Antibody side chains at a charged site on a Bifidobacterium protein

A surface crowded with aspartates and arginines poses a chemical problem: its charges are comfortable in water, and a binder that covers them must make up for the water it displaces. The target here, a septum formation initiator family protein from Bifidobacterium, mixes such charges with small nonpolar patches.

Target sequence: MTNDDTRLIQDVLDEKLAVKPSAHDIAVVQRQLGRFPRGMVAVGARCVCGNPLAVITRPLVDGRIPFPTTCYLTSPEAVKAVSKIEAAGGMTEYTRQVQEDDDVRLAYERAHRLYLAFRHELAERLGDSEEHIEGISAGGMPVRVKCLHALLGHSLVMGRGVNPIGDAVRDRITDEFDTNVCRCSVIVDDETEKEHRA

Starting antibody Fv: VH: EVQLVQSGAEVKKPGESLKISCKGSGYNFILAWIGWVRQMPGKGLEWMGIIKPLFRDTRYSPSFQGQVTISADKSISTAYLQWSSLKASDTAMYYCARESSRGLIQSNFDYWGQGTLVTVSS VL: QSVLTQPPSVSGAPGQRVTISCTGSSSKVEEGAAIHWYQQLPGTAPKLLIYGNNNRPSGVPDRFSGSKSGTSASLAITGLQSEDEADYYCQSYLNKSKAYVFGGGTKLTVL

Predicted starting complex, target first:
């Protein structure tokens, strides 16, 4: 881990944790997932309309449930688009690239270390134990690609240049999901939740 | 800090080939999109194309498709713009620019090279 | 014809407020598409001034602001200074063609 990598993690967490999720944010995510978002401590990424696209989930949910998926994708449009790539054999092709291209492999290994460091810093700030999830990042990192949803969530929360596979998926799905253009299907009541848009 | 340093000014004749460069530093070069932008004398900015070096993904503006080649050398963090046969109408300032890698609104160019002036005359 | 249309020029006196418009073609620019703004001082490279309609990068003074309604965007400059004399470009991304597009540019003259 470089000093620049450490600063990136600190900067992202400082920004994302500065404002707690509003009641509006929680309601949007609940409608996106079809369930209450237990352990959500921050919005990790927002659409231009203000809707959450990914959330940050604490490593120890309800003080007892280990939860390694720290960057959790919530956008229904992104979930659907990514699932199509998975169904078409995309995880196998990306795994091949990780294993056969040294530049991709080194970038993916760095993504794994950054994921672990991000979750560790979050755990420290929250007072959560990582005992049962140490060394376990997400999406099959560092050597396989096993869940593109998790890798896209990482890209959305940390920004481009962190997860090479998450970034590639993000570039591939822009017809269905694009952070530069609102296509959200979940509609929020701006009259009752206006004060929570930030 | 992020820097994009371009190769120096060029004076060429019509029909000659040319390859100009843009070296990126202060960030992970192969993970970011680098675009090329033309500005003809006294005119506005025109997007020519863009490349992401990691997978060598390249896109061209329809106006420039087939007119130039965009490439990158990952080992030296350098992107290139090249012509096989220059025309006088290629006389312009050429900028490289990095697509933003932070935040979610990323279809903008947050760092720019200093520009390479290409003059093509007989 | 132009995908993003800007007035060719605007002017204002020091201390005044000026605005620069950027209007997207309804057939090519999606209503949700973000608009970005660049300042190009004479003899220099463009510099990102506003991104995502209304966000200022670090180091850009708060007298610069952006707004957007539908496919029309506006850059506002308050407390106009002689150093603001430059060309200003709006820019967007056309998702269907995967293309970046710049407006024609607006020359700001400080009287």
């Amino acid at each position: 881990m470089t000093n620049d990598d450490t600063r990136l993690i600190q900067d992202v967490l400082d920004e994302k944790l500065a404002v707690k999720p509003s009641a509006h944010d929680i309601a949007v995510v609940q409608r996106q997932l079809g369930r209450f978002p237990r352990g959500m401590v921050a919005v990790g990424a927002r659409c231009v309309c203000g809707n959450p696209l990914a959330v940050i989930t604490r490593p120890l949910v309800d003080g007892r449930i280990p939860f390694p998926t720290t960057c959790y994708l919530t956008s229904p449009e992104a979930v659907k688009a990514v699932s199509k790539i998975e169904a078409a054999g995309g995880m196998t092709e990306y795994t091949r690239q990780v294993q056969e291209d040294d530049d991709v492999r080194l970038a993916y290994e760095r993504a794994h270390r950054l994921y672990l460091a991000f979750r560790h810093e979050l755990a420290e700030r929250l007072g959560d134990s990582e005992e049962h999830i140490e060394g376990i990042s997400a999406g099959g990192m560092p050597v396989r690609v096993k869940c593109l949803h998790a890798l896209l969530g990482h890209s959305l929360v940390m920004g481009r240049g962190v997860n090479p596979i998450g970034d590639a998926v993000r570039d591939r799905i822009t017809d269905e999901f694009d952070t530069n253009v609102c296509r959200c299907s979940v509609i929020v009541d701006d009259e009752t939740e206006k004060e929570h848009r930030a | 800090e992020v820097q994009l340093v371009q190769s120096g000014a060029e004076v060429k004749k019509p029909g000659e080939s040319l390859k100009i460069s843009c070296k990126g530093s202060g960030y992970n070069f192969i993970l970011a999109w680098i675009g090329w932008v033309r500005q003809m004398p006294g005119k506005g900015l025109e997007w020519m194309g863009i490349i992401k070096p990691l997978f060598r993904d390249t896109r061209y503006s329809p106006s420039f498709q087939g007119q130039v080649t965009i490439s990158a050398d990952k080992s030296i963090s350098t992107a290139y713009l090249q012509w096989s046969s220059l025309k006088a109408s290629d006389t312009a300032m050429y900028y490289c620019a990095r697509e933003s890698s932070r935040g979610l609104i990323q279809s903008n160019f947050d760092y720019w090279g200093q520009g390479t002036l290409v003059t093509v005359s007989s | 014809q132009s995908v993003l249309t800007q007035p060719p020029s605007v002017s204002g006196a020091p201390g005044q407020r000026v605005t620069i418009s950027c209007t997207g073609s309804s057939s090519k620019v999606e209503e949700g598409a973000a608009i970005h703004w660049y300042q190009q001082l004479p003899g220099t490279a463009p510099k990102l001034l506003i991104y995502g309609n209304n966000n200022r990068p670090s180091g850009v003074p708060d007298r610069f602001s952006g707004s957007k309604s539908g496919t029309s965007a506006s850059l506002a400059i308050t407390g106009l200074q002689s150093e603001d004399e430059a060309d200003y470009y709006c820019q967007s991304y056309l998702n269907k063609s995967k293309a970046y597009v710049f407006g024609g540019g607006t020359k700001l003259t400080v009287l």

All structures here are predicted, and every outcome is computed from them rather than measured. Residues are numbered sequentially along each chain, not by an antibody scheme. Each round is compared with the reference, the best design up to that point.

Round 1 puts serine in place of light-chain Asn95, and the modelled interaction gets stronger. Both residues hydrogen bond to the backbone of target Thr174, but serine also bonds to target Asp178 and Arg183. A compact hydroxyl, able to donate and accept, seems well suited to these opposite charges. The edit joins the reference.

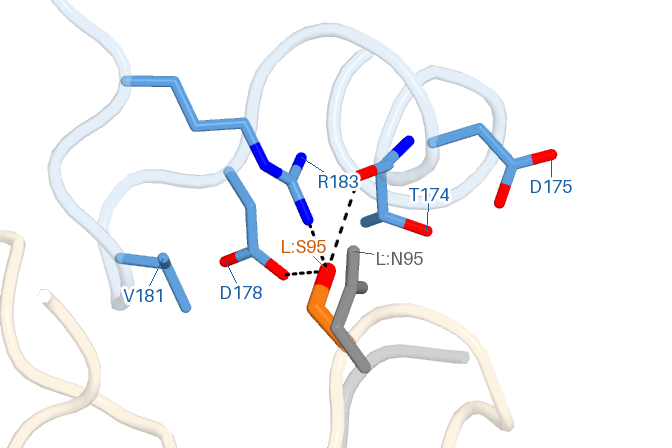
Serine (orange) in place of light-chain Asn95 (gray), with target residues including Thr174, Asp178 and Arg183 in blue. Here and below, any dashes link polar atoms that lie close in one sampled model; a bond that most other predictions lack is treated as absent in the text.

Round 2 tries threonine in place of heavy-chain Ser101. The modelled interaction is about the same, so serine stays. Either residue rests against target Arg160 and shares a backbone-to-backbone hydrogen bond with it, leaving the extra methyl little apparent role.

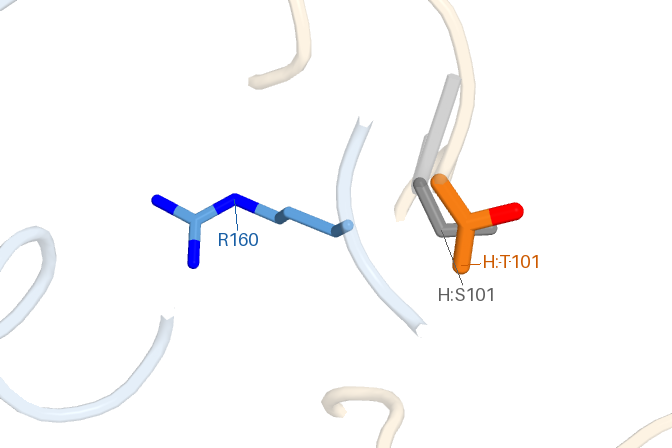
Threonine in place of heavy-chain Ser101, beside target Arg160.

With leucine in place of heavy-chain Phe55, round 3 leaves the modelled interaction essentially unchanged. The ring touches target Gln97, Val104 and Ala168, whereas leucine reaches only Val104. That smaller nonpolar contact appears sufficient in this design, but the reference keeps phenylalanine.

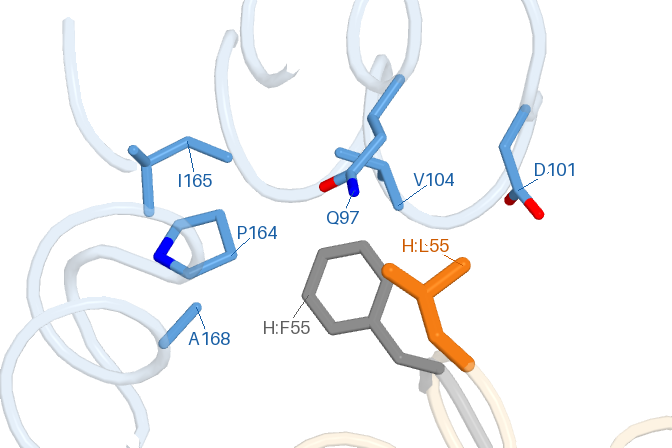
Leucine in place of heavy-chain Phe55, near target Gln97, Val104 and Ala168.

Round 4 combines arginine in place of heavy-chain Trp33 with tyrosine in place of light-chain Ser95. The modelled interaction gets much weaker. Tryptophan lies against target Asp171 and hydrogen bonds to it, while serine bonds to target Thr174, Asp178 and Arg183. Neither replacement can be placed reliably, and this round cannot separate their effects.

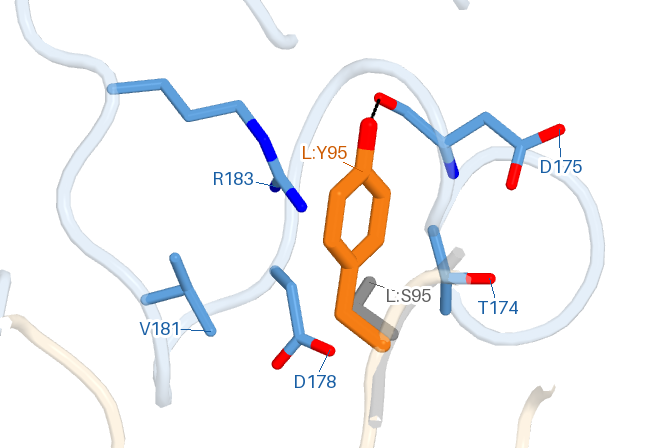
Tyrosine in place of light-chain Ser95, near target Thr174, Asp178 and Arg183.

In round 5, asparagine in place of heavy-chain Glu99 weakens the modelled interaction. Glutamate only grazes target Arg160, whereas asparagine hydrogen bonds to it, so the contacts alone do not explain the result. Losing a negative charge near the arginine may matter, since charges attract even without close contact.

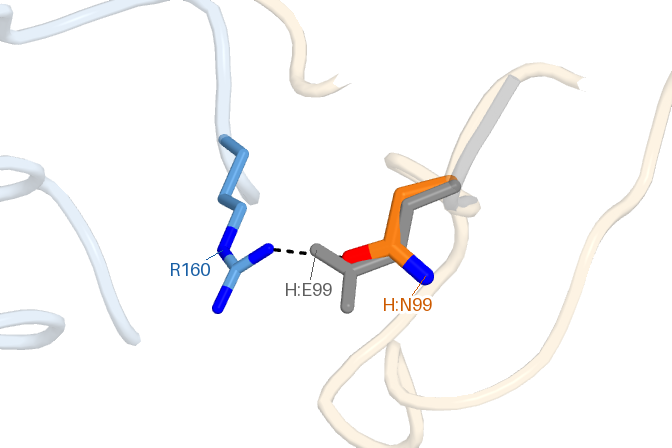
Asparagine in place of heavy-chain Glu99, beside target Arg160.

Round 6 sets phenylalanine in place of light-chain Tyr93, giving a stronger modelled interaction. Tyrosine merely brushes target Thr174, Asp178 and Asn180. Phenylalanine settles against Thr174, and nearby light-chain Ser95 gains contact with target Thr174 and Asp178, although heavy-chain Ile105 and Ser107 lose some contacts. Removing the hydroxyl may let the light-chain loop sit more snugly. The edit is carried forward.

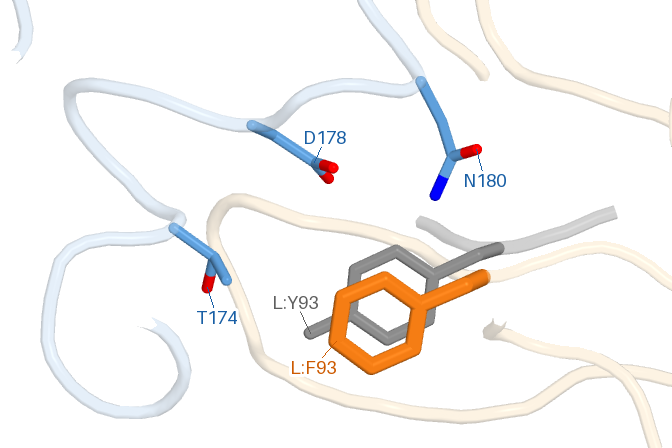
Phenylalanine in place of light-chain Tyr93, near target Thr174, Asp178 and Asn180.

Valine in place of light-chain Ser95, in round 7, makes the modelled interaction far weaker. Valine touches target Thr174, Asp178 and Val181, but the hydrogen bonds to target Thr174, Asp175 and Arg183 disappear. Some of those use the binder's backbone, suggesting that a branched nonpolar side chain disturbs the loop as well as removing a hydroxyl.

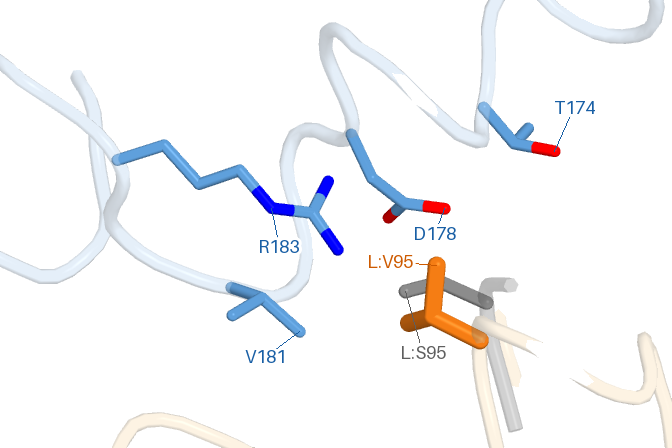
Valine in place of light-chain Ser95, near target Thr174, Asp178, Val181 and Arg183.

Round 8 puts glycine in place of heavy-chain Lys52, and the modelled interaction weakens sharply. Lysine forms a salt bridge with target Asp171, while glycine makes no lasting contact. The likely cost is an acidic group left in the interface without its countercharge.

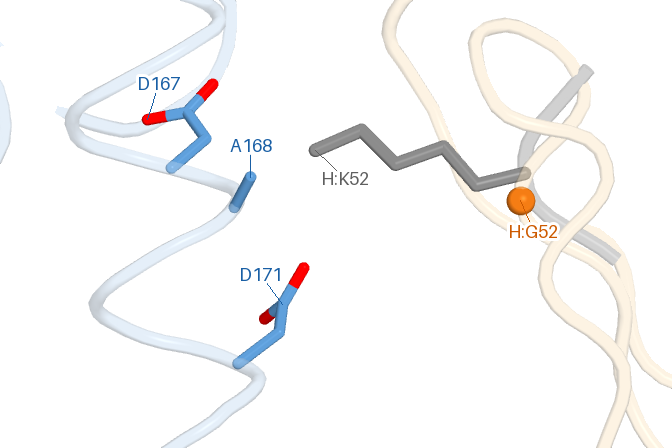
Glycine in place of heavy-chain Lys52, near target Asp167, Ala168 and Asp171.

Round 9 tests leucine in place of light-chain Lys98. The modelled interaction gets weaker. Lysine lies along target Arg172 and hydrogen bonds to its backbone, whereas leucine only skims target Thr174. This position appears to benefit from a long side chain ending in a hydrogen bond donor.

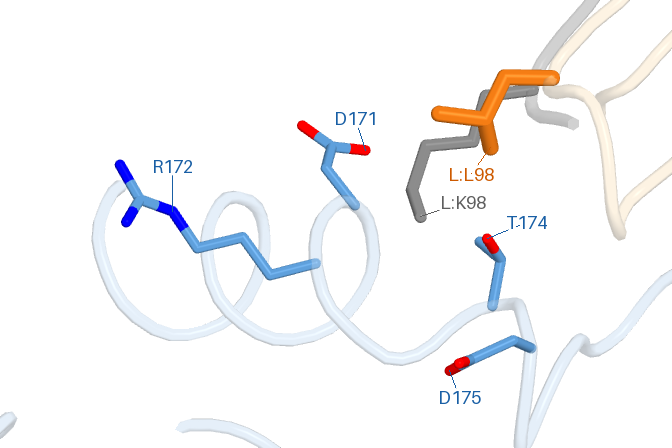
Leucine in place of light-chain Lys98, near target Arg172, Thr174 and Asp175.

Round 10 pairs lysine in place of heavy-chain Leu31 with asparagine in place of heavy-chain Phe55, and the result is a much weaker modelled interaction. In the reference, leucine covers target Gly161 and phenylalanine meets target Gln97, Val104 and Ala168. The variant's placement is too uncertain to assign contacts. Making both nonpolar residues polar plausibly costs packing, but neither edit can be singled out.

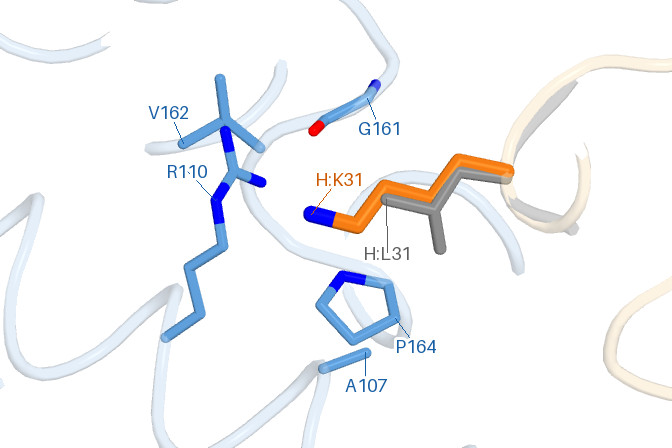
Lysine in place of heavy-chain Leu31, with the variant laid onto the earlier design's pose, near target Arg110, Gly161 and Pro164.

Round 11 brings lysine in place of heavy-chain Trp33 and glutamine in place of light-chain Ser95. Together they greatly weaken the modelled interaction. The original residues engage target Asp171 and the loop around target Thr174, respectively. With no dependable arrangement predicted for the replacements, the cause remains unresolved.

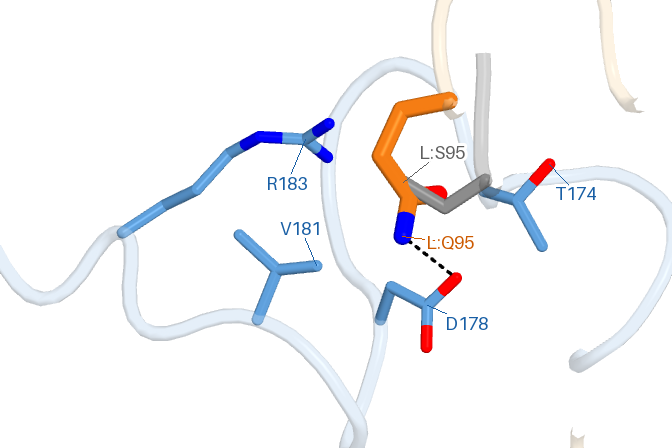
Glutamine in place of light-chain Ser95, near target Thr174, Asp178 and Arg183.

Round 12 returns to leucine in place of heavy-chain Phe55, now on the reference carrying light-chain Phe93. The modelled interaction gets weaker. Leucine keeps the contact with target Gln97 but loses target Val104 and Ala168. In round 3 it keeps Val104 at no clear cost, which hints that covering this valine matters and that the larger ring does so more reliably.

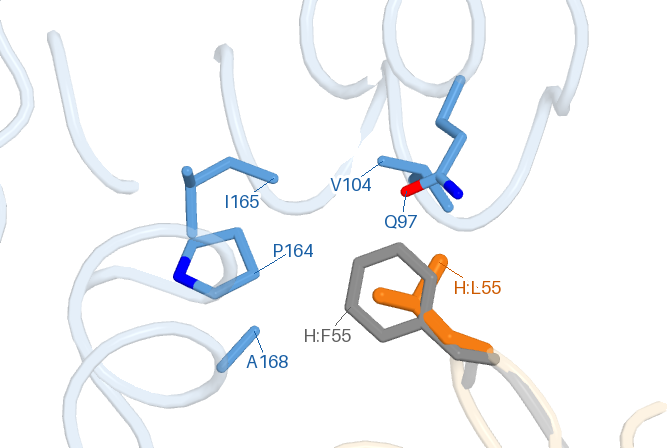
Leucine in place of heavy-chain Phe55, near target Gln97, Val104 and Ala168.

In round 13, with arginine in place of heavy-chain Lys52, the modelled interaction is weaker. Arginine preserves the salt bridge to target Asp171 and adds contact with target Ala168, so the contacts offer no clear explanation. Its broad guanidinium group may fit less comfortably than lysine's amine, though it costs less than glycine does.

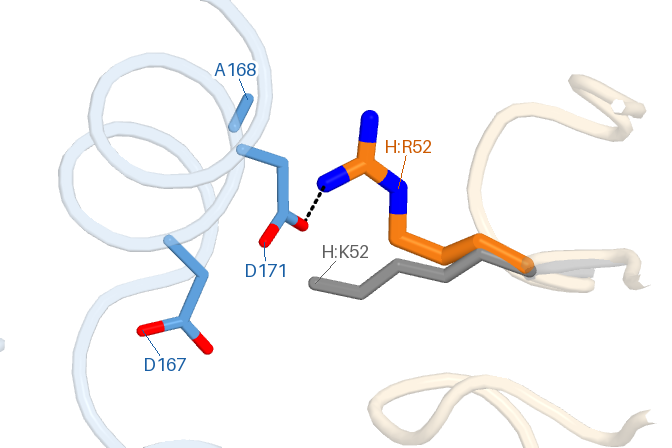
Arginine in place of heavy-chain Lys52, near target Asp167, Ala168 and Asp171.

Round 14 tries glutamine in place of light-chain Ser95 on its own. The modelled interaction becomes far weaker. Glutamine bonds to the backbone of target Thr174 and touches target Asp178 and Arg183, but lacks serine's hydrogen bonds to target Asp175 and Arg183. Several heavy-chain contacts also vanish. Polarity seems insufficient here, perhaps because a longer side chain shifts the binder.

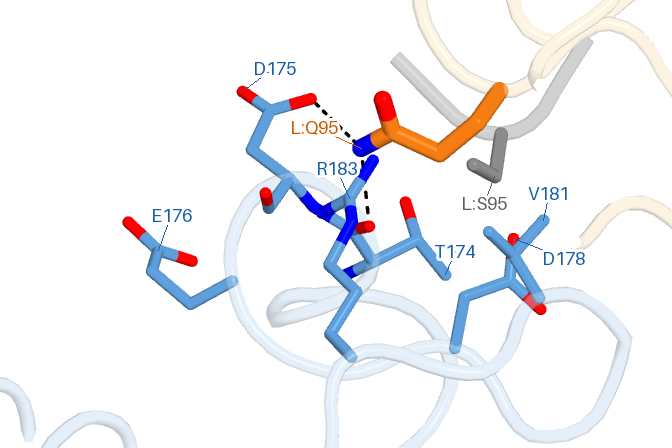
Glutamine in place of light-chain Ser95, near target Thr174, Asp175, Asp178 and Arg183.

Tyrosine in place of light-chain Ser95 is the sole edit of round 15, and it weakens the modelled interaction greatly. Serine's hydrogen bonds give way to glancing contacts with target Asp175, Val181 and Arg183, and light-chain Phe93 loses its contact with target Thr174. The ring is probably too bulky. Since tyrosine and glutamine are each so costly alone, rounds 4 and 11 say little about heavy-chain Trp33.

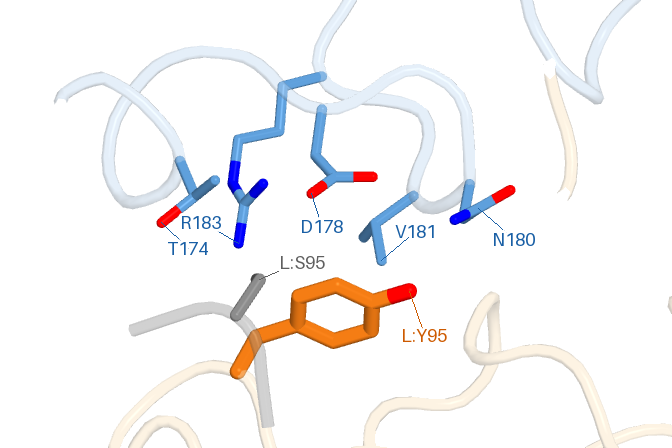
Tyrosine in place of light-chain Ser95, near target Thr174, Val181 and Arg183.

Round 16 revisits threonine in place of heavy-chain Ser101, and the modelled interaction holds about steady. Packing and backbone bonding with target Arg160 are again preserved, consistent with a contact that either small residue can supply. Serine remains in the reference.

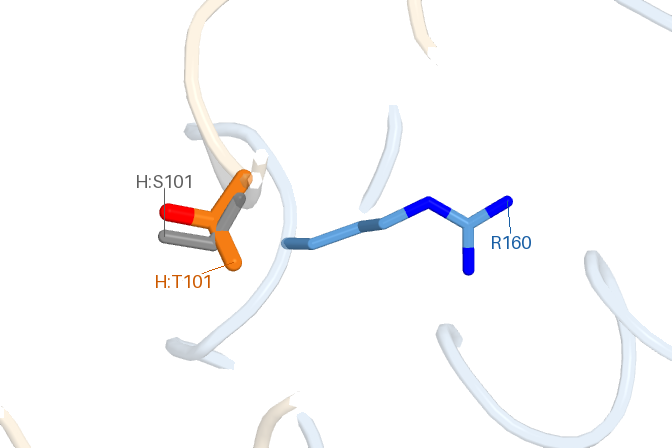
Threonine in place of heavy-chain Ser101, beside target Arg160.

Round 17 combines isoleucine in place of heavy-chain Ala32 with asparagine in place of heavy-chain Leu104. The modelled interaction gets stronger, and both edits are kept. Alanine has no consistent contact, whereas isoleucine reaches target Arg160. Asparagine gives up leucine's contact with target Leu156, but still lies against target Ala45 and Arg46 and bonds through its backbone to target Thr179. It also adds a hydrogen bond to the backbone of target Arg46. The gain could come from the new packing, the new bond or both.

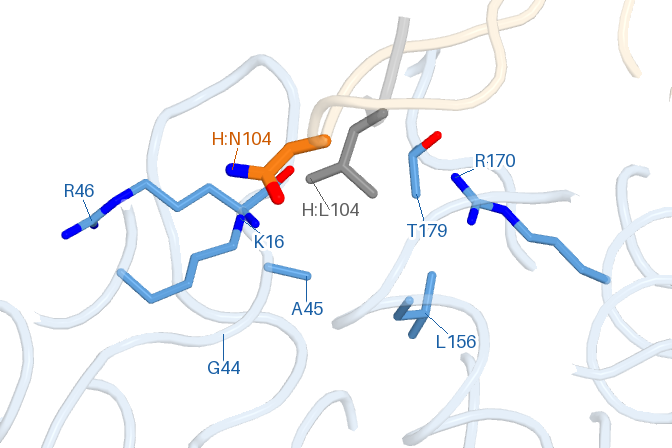
Asparagine in place of heavy-chain Leu104, near target Ala45, Arg46, Leu156 and Thr179.

The best design overall comes from round 17 and carries heavy-chain Ile32 and Asn104 with light-chain Phe93 and Ser95. Its modelled interaction is far stronger than that of the starting design, and its interface is predicted with confidence.

Final sequence: VH: EVQLVQSGAEVKKPGESLKISCKGSGYNFILIWIGWVRQMPGKGLEWMGIIKPLFRDTRYSPSFQGQVTISADKSISTAYLQWSSLKASDTAMYYCARESSRGNIQSNFDYWGQGTLVTVSS VL: QSVLTQPPSVSGAPGQRVTISCTGSSSKVEEGAAIHWYQQLPGTAPKLLIYGNNNRPSGVPDRFSGSKSGTSASLAITGLQSEDEADYYCQSFLSKSKAYVFGGGTKLTVL

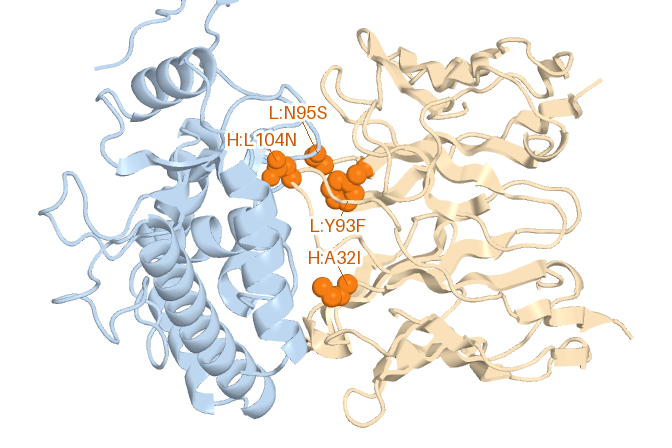
The whole final complex, with the target pale blue, the binder pale orange and side chains that differ from the start as orange spheres.

Along the target loop from Thr174 to Arg183, the predictions favor a close fit with well-placed hydrogen bonds. That means small, polar serine at light-chain 95, phenylalanine over tyrosine at light-chain 93, and lysine over leucine at light-chain 98. At target Asp171 they favor lysine at heavy-chain 52, accompanied by heavy-chain Trp33, whose separate contribution is untested. Near target Arg160 they favor an acidic residue at heavy-chain 99, which forms a salt bridge in the final model, and accept serine or threonine at heavy-chain 101.

The patch around target Val104 is most reliably served by phenylalanine at heavy-chain 55, while nonpolar Ile32 and polar Asn104 in the heavy chain are supported only as a pair. The predictions argue against branched or larger residues at light-chain 95, against removing or enlarging heavy-chain Lys52, and against making heavy-chain 31 and 55 polar together.